# Editing a nanobody against YcnE

A methionine on one strand of the putative monooxygenase YcnE meets this nanobody in two ways: its backbone offers a hydrogen bond, and its side chain offers a nonpolar surface. Neighboring strands, helices and a loop make up the rest of the site. All the structures and outcomes here come from computation, and none from measurement.

The target sequence is: MIKIIAKNFVKKDKIEEVLKLSKELVEATVKEEGCISYEMYQDVKDNTILTMIETWENKETLTLHSQSEHFQRIVPTMSVFMEKPTEMNVYNKVL

The starting nanobody is: QVQLVESGGGLVQPGRSLRLSCAASGYSISTYVMAWYRQAPGKQRELVASIFPGDFTSYADSVKGRFTISRDNGKNTVYLQMNSLKPEDTAVYYCNVLGSNYWGQGTQVTVSS

Here is the predicted structure of the unmutated complex.
């Protein structure tokens, strides 16, 4: 079981655009085999930080997600609205 | 601004090896998913390999067991070791921050006798 914290740094005037695209991404991703959870959170101190918190069964299901039509279409589209590339941390569950 | 520069391509005979390098600047690559794509003439760009933070890796089925992606965070560089090359591996190879519009210019790999 793999947990992902993917922190997105959104341009101040692009938050609504990113949320719209992220909604489409979430709706498609939660249907994938091996997606346990896939939810976006907004930082309480800085509303330009939108973090996707993801749980995947294993690295194989995460691989398939990264190759999916919705990922390959939507995620690069959102990147033009970002201040910098997504910062990602990957965790194994230990408790 | 992120910049990615690929190198190490060339003309090689089938069965030989090449090592591609992707030097990154502008940001540290340590927390990014880094990827290699390739594009053969007349075909769409395809994902070949990716490396996640924590160095777990993912490969297209067509290259599993032959290609190895790695990174050196100290040099801010990503590598693709390509063994047992086949004519089907002929393409321009691109380095990318996965899920972004940050691409290198590409390096040509040609596998032919």
């Amino acid at each position: 079981m793999i947990k992902i914290i993917a922190k997105n740094f959104v341009k101040k005037d692009k938050i609504e655009e990113v949320l719209k695209l992220s909604k489409e991404l979430v709706e498609a991703t939660v249907k994938e085999e091996g997606c346990i959870s896939y939810e976006m959170y907004q930082d309480v101190k800085d509303n330009t930080i939108l973090t996707m918190i993801e749980t995947w069964e294993n690295k194989e299901t995460l691989t398939l997600h990264s190759q999916s039509e919705h990922f390959q279409r939507i995620v690069p589209t959102m990147s033009v609205f970002m201040e910098k590339p997504t910062e990602m941390n990957v965790y194994n569950k230990v408790l | 601004q992120v910049q990615l520069v690929e190198s190490g391509g060339g003309l090689v005979q089938p069965g030989r090896s090449l090592r591609l390098s992707c030097a990154a600047s502008g940001y540290s690559i340590s927390t990014y998913v880094m990827a290699w794509y390739r594009q053969a003439p007349g075909k769409q760009r395809e994902l070949v390999a990716s490396i996640f933070p924590g160095d777990f890796t993912s490969y297209a089925d067509s290259v599993k067991g032959r290609f190895t992606i790695s990174r050196d965070n100290g040099k801010n560089t990503v590598y693709l070791q390509m063994n047992s090359l086949k004519p089907e591996d002929t393409a321009v190879y691109y380095c990318n921050v996965l899920g972004s519009n940050y691409w290198g210019q590409g390096t040509q790999v040609t596998v032919s006798s």

Residues are numbered sequentially along each chain, without an antibody numbering scheme. At the start, the nanobody's binding loops CDR1 and CDR2 gather around that methionine, Met88, while CDR3 reaches the target's Phe71, Ser79 and Pro85. Each mutant is made from the baseline, the best nanobody so far, and compared with it.

1. Is asparagine in place of Thr31 an edit I'd regret ordering? Not really; predicted binding is about the same. This CDR1 residue hydrogen-bonds to the target's Met88 backbone to backbone, which asparagine does too. The binder's Asn101 loses a hydrogen bond to target Ser79 at no evident cost. The baseline stays.

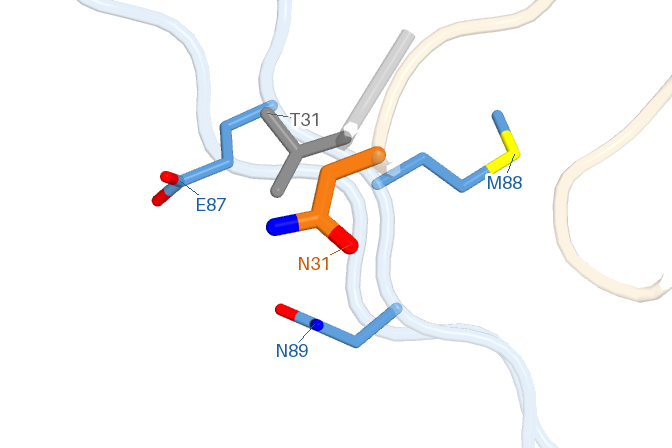
Asparagine (orange) in place of Thr31 (gray), with target Glu87, Met88 and Asn89 (blue). The close-ups each come from a single predicted structure, whose polar contacts are dashed; only those that persist from model to model count as bonds in the text.

2. Does the mutant with histidine in place of Phe56 and arginine in place of Tyr102 gain or lose affinity? It loses predicted affinity and is dropped. In the baseline, Phe56 of CDR2 lies against target Lys59, Leu62 and Val90, and Tyr102 of CDR3 rests on target Pro85. More polar side chains may suit these largely nonpolar contacts poorly, but the mutant cannot be placed reliably, and neither edit can be blamed alone.

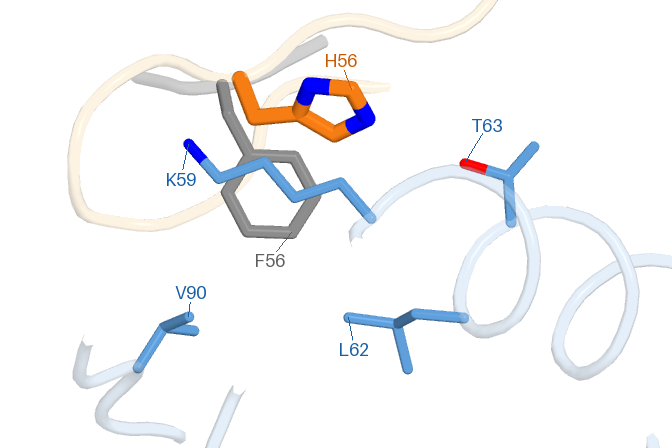
Histidine in place of Phe56, with target Lys59, Leu62, Thr63 and Val90.

3. Is binding lost with histidine in place of Thr31? No, it is predicted to be preserved. Histidine keeps the backbone bond to target Met88 and adds a hydrogen bond to Asn89 next door, without benefit. Taken with the asparagine mutant, this suggests that the backbone does the work here. Thr31 remains.

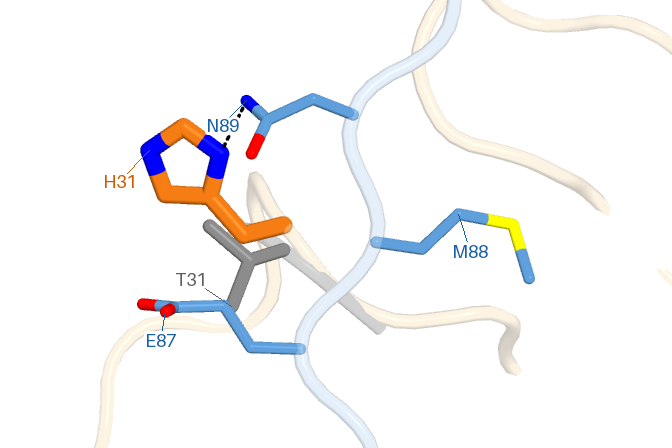
Histidine in place of Thr31, with target Glu87, Met88 and Asn89.

4. Relative to the baseline, does isoleucine in place of Gly99 make a tighter or a looser binder? Looser, as modelled, so glycine stays. This CDR3 glycine only grazes target Val75, Pro76 and Ser79. Isoleucine presses against target Val75 and Thr86, but the binder's Asn101 loses a hydrogen bond to Ser79 and its Tyr102 leaves Pro85. The added bulk may displace the rest of the loop.

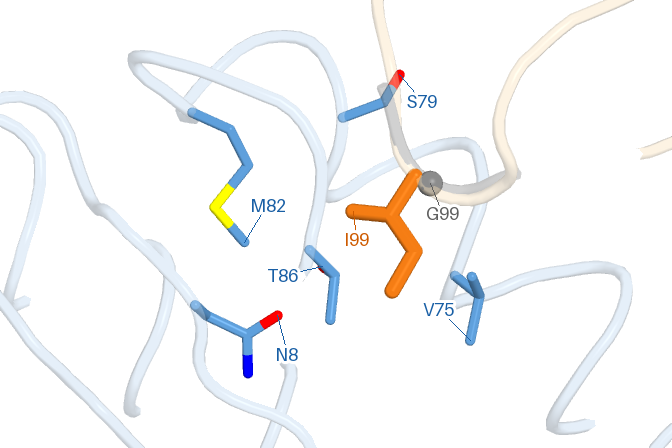
Isoleucine in place of Gly99, with the old binder laid onto the new pose near target Val75, Ser79 and Thr86.

5. Are arginine in place of Tyr32 and aspartate in place of Leu98 a help, a hindrance, or neither? A severe hindrance to predicted binding, and both are discarded. Tyr32 in CDR1 normally lies along target Pro85, Thr86 and Glu87, while Leu98 in CDR3 meets target Phe71. Burying charges on these surfaces is probably costly, though the mutant has no trustworthy pose and the two effects cannot be separated.

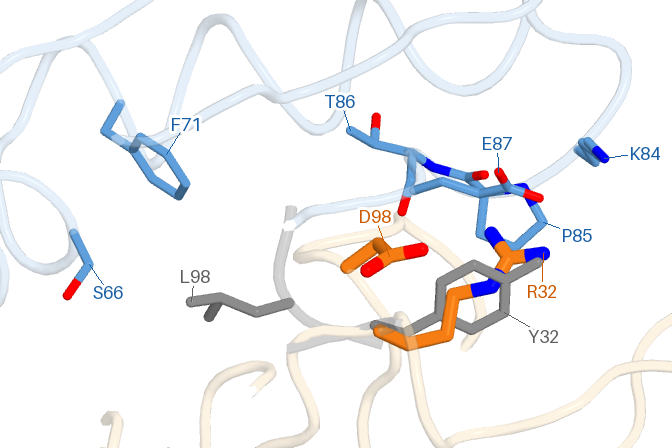
Arginine in place of Tyr32 and aspartate in place of Leu98, laid onto the earlier design's pose near target Phe71, Pro85, Thr86 and Glu87.

6. What's the binding verdict on glycine in place of Ser100? Favorable: predicted binding is stronger, and this mutant becomes the baseline. Either residue merely brushes target Ser79. The binder's Asn101 gives up its hydrogen bonds to that serine, while the backbone of its Tyr59 gains one to target Gln67. Glycine may let CDR3 bend more comfortably, but the local contacts do not explain the gain.

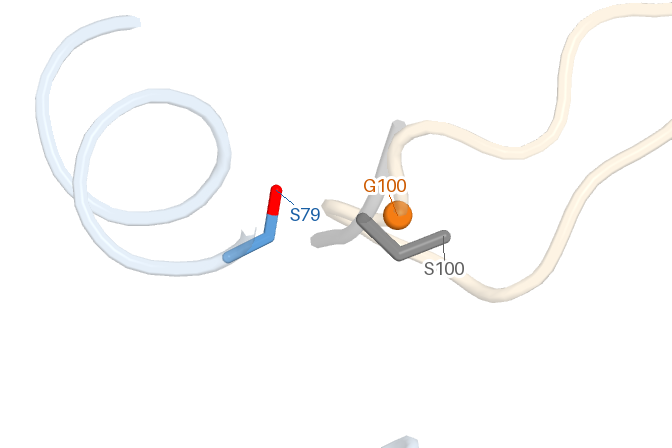
Glycine in place of Ser100, with target Ser79.

7. Would I regret ordering tyrosine in place of Phe52? Not really; computed binding hardly changes. The CDR2 ring still covers target Leu62 and Met88, and now reaches Val90, which the binder's Phe56 trades for target Ile2. Elsewhere, packing on target Ser66 appears and hydrogen bonds to target Gln67 disappear. Either aromatic ring seems to serve, and Phe52 is retained.

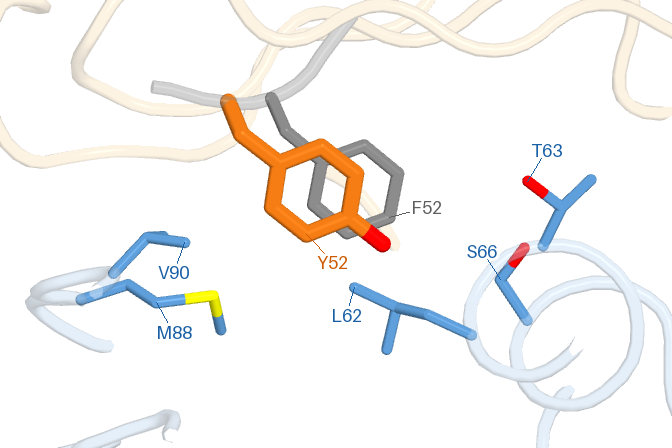
Tyrosine in place of Phe52, with target Leu62, Met88 and Val90.

8. Does the mutant with lysine in place of Gly99 gain or lose affinity? It loses a great deal of predicted affinity and is set aside. Where glycine makes only glancing contact, lysine leans on target Val75 and hydrogen-bonds to target Asn8. The binder's Ser58 also leaves target Thr63 and bonds to Ser66. As with isoleucine, new contacts do not pay, which suggests a need for glycine's small size or flexibility.

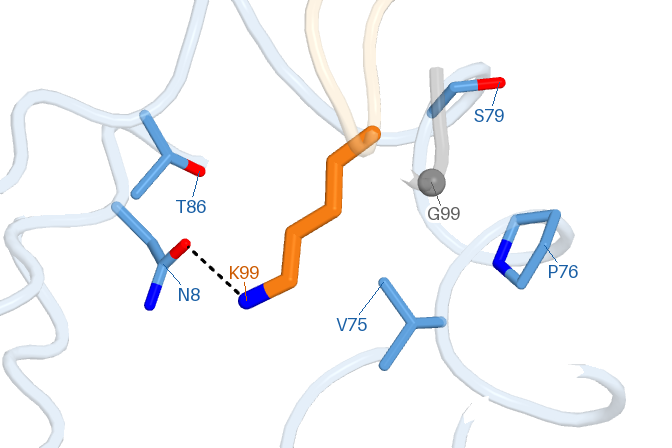
Lysine in place of Gly99, with target Asn8, Val75, Pro76 and Ser79.

9. Is binding lost with alanine in place of Tyr27? No, it is predicted to improve, and the edit joins the baseline. Neither residue at this CDR1 position touches the target steadily, so the effect is probably indirect. Target Glu87 now meets the binder's Thr31 instead of Tyr32, and binder Asn101 regains a hydrogen bond to Ser79. Meanwhile, the binder's Tyr59 and Tyr102 let go of Gln67 and Pro85, respectively. Removing the large ring may let CDR1 settle differently.

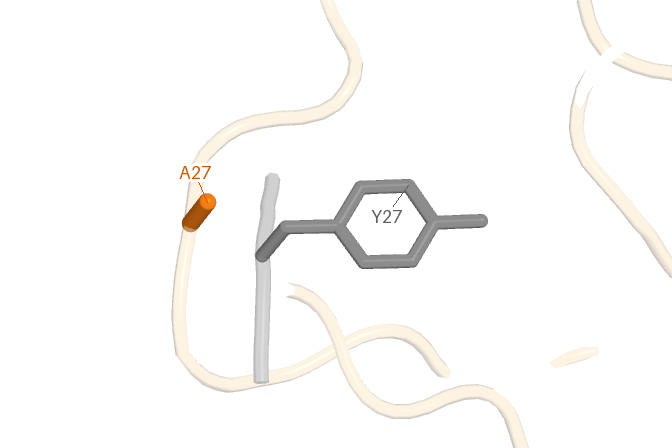
Alanine in place of Tyr27, with no target residue near enough to draw.

10. Relative to the baseline, is the mutant with arginine in place of Leu98 and alanine in place of Gly99 tighter or looser? Looser, by prediction, and neither edit is kept. Arginine still touches target Phe71, and alanine fits against target Val75 and Pro76 with a backbone bond to Ser79. However, binder Asn101 loses its own bond to Ser79, and binder Ser58 leaves Thr63. The cause could be the charge at 98, the loss of glycine at 99, or both.

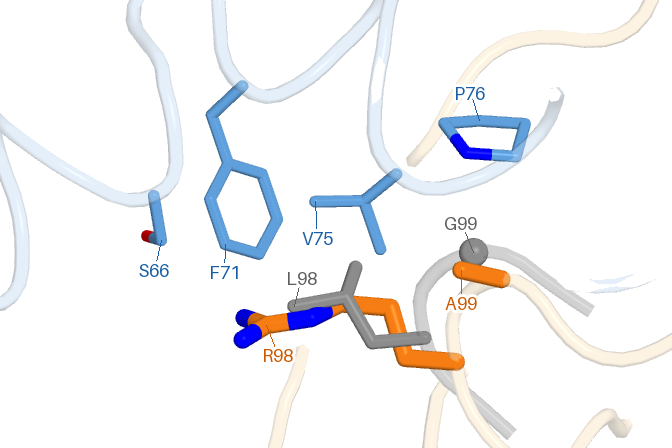
Arginine in place of Leu98 and alanine in place of Gly99, with target Ser66, Phe71, Val75 and Pro76.

11. Is leucine in place of Asn101 a help, a hindrance, or neither? A large hindrance to modelled binding, so the baseline stands. Leucine lies against target Pro76, Ser79 and Val80, but its side chain cannot make asparagine's hydrogen bond to Ser79. On this baseline, nonpolar contact appears to be a poor trade for that bond.

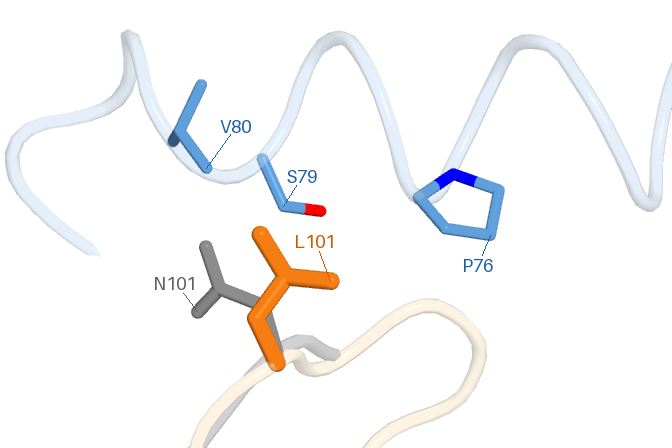
Leucine in place of Asn101, with target Pro76, Ser79 and Val80.

12. What's the binding verdict on threonine in place of Ser58? Unfavorable: predicted binding is weaker, and the baseline is unchanged. Both residues rest on target Thr63 from CDR2, but threonine lacks serine's hydrogen bond to target Gln67. In this setting, that loss may outweigh a new contact between binder Phe52 and target Val90.

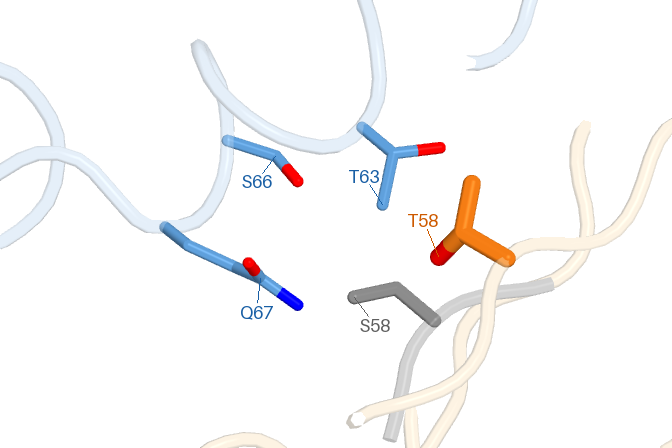
Threonine in place of Ser58, with target Thr63, Ser66 and Gln67.

13. Is phenylalanine in place of Tyr32 something I'd regret ordering? Probably; computed binding gets worse, so tyrosine stays. Without its hydroxyl, the ring keeps target Pro85 but loses Thr86. Binder Ser58 and Asn101 also lose their holds on target Thr63 and Ser79, although binder Tyr102 returns to Pro85. The hydroxyl may help seat the ring along this partly polar stretch.

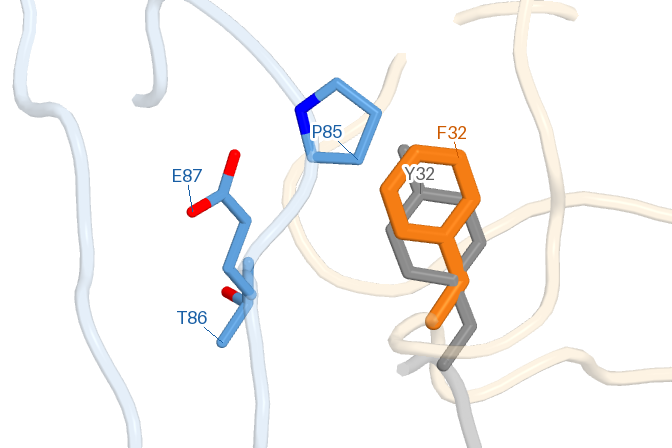
Phenylalanine in place of Tyr32, with target Pro85, Thr86 and Glu87.

14. Does the mutant with methionine in place of Pro53 gain or lose affinity? Its predicted affinity falls sharply, and proline is kept. Both residues touch target Met88, but contacts shift around them: some packing is gained, while binder Thr31 leaves target Glu87 and binder Ser58 loses its bond to Gln67. Proline's rigid ring may hold CDR2 in a shape that flexible methionine cannot.

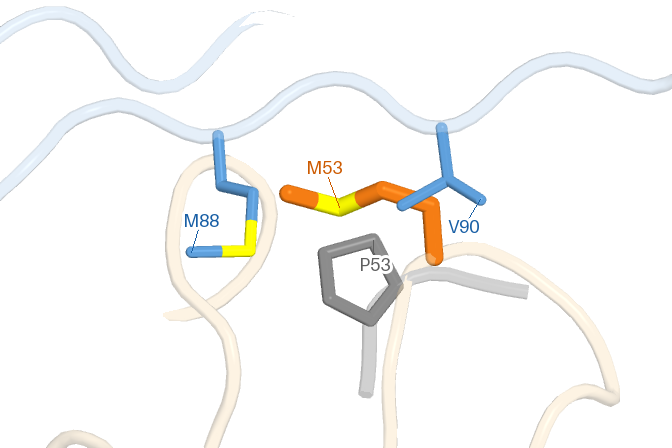
Methionine in place of Pro53, with target Met88 and Val90.

15. Is binding lost with alanine in place of Val33? No, the prediction is a gain, and this mutant becomes the baseline. Alanine keeps valine's contact with target Met88, and the backbone of binder Tyr59 bonds to target Gln67 again. A smaller side chain in CDR1 may let the nanobody sit more comfortably around the methionine.

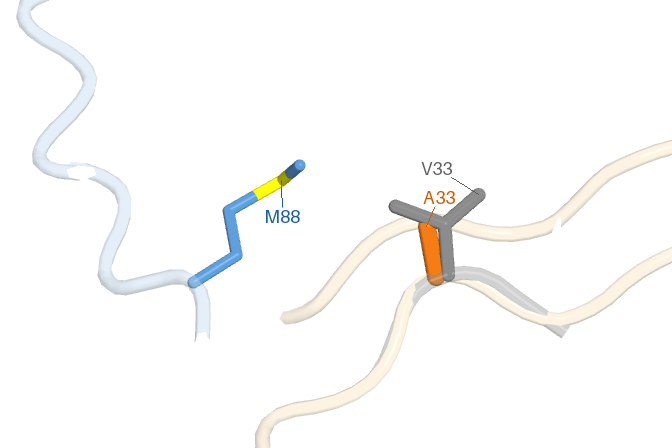
Alanine in place of Val33, with target Met88.

16. Relative to the baseline, do threonine in place of Ser58 and leucine in place of Asn101 make a tighter or a looser binder? Tighter, as predicted, and both are carried forward. Threonine again keeps target Thr63 and forfeits the bond to Gln67. Asn101 now rests on target Val80 with no Ser79 bond to lose, and leucine moves to target Pro76. Binder Leu47 gains contact with target Ser66 and Gln67, and binder Tyr32 with Glu87. Each edit hurts alone on the Val33 baseline, so the reversal may reflect their pairing, the presence of Ala33, or both.

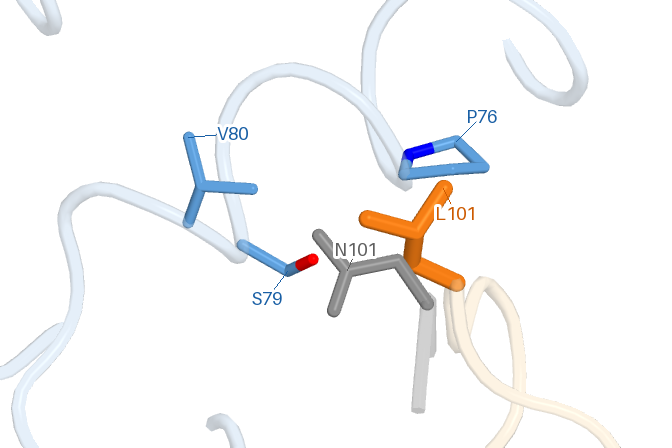
Leucine in place of Asn101, with target Pro76, Ser79 and Val80.

This last mutant is the best design overall, and it is predicted to bind far better than the start, with a confidently modelled interface. It carries Ala27, Ala33, Thr58, Gly100 and Leu101.

Its sequence is: QVQLVESGGGLVQPGRSLRLSCAASGASISTYAMAWYRQAPGKQRELVASIFPGDFTTYADSVKGRFTISRDNGKNTVYLQMNSLKPEDTAVYYCNVLGGLYWGQGTQVTVSS

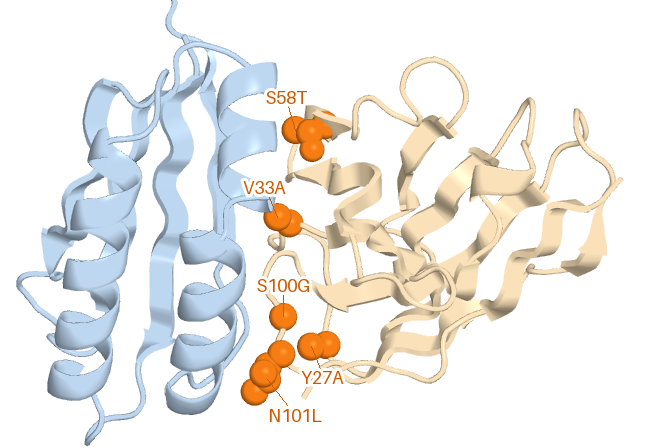
The whole final complex, with the target pale blue, the binder pale orange and the side chains that differ from the start as orange spheres.

What does YcnE want from a binder? The predictions favor a close, nonpolar fit around its Met88, supplied by a small alanine at binder position 33, proline at 53 and an aromatic ring at 52. Position 31 adds a backbone hydrogen bond and accepts threonine, asparagine or histidine. Tyrosine is preferred at 32, along target Pro85 to Glu87. Binder Phe56 covers the patch around target Leu62 and Val90, and binder Leu98 covers target Phe71; polar replacements at these positions fare worse, though they are tested only alongside other edits.

The predictions also favor glycine at binder positions 99 and 100, and alanine over tyrosine at 27. They argue against bulk at 99, methionine at 53 and removing the hydroxyl at 32. Threonine at 58 and leucine at 101 are favored together alongside Ala33, but disfavored singly alongside Val33.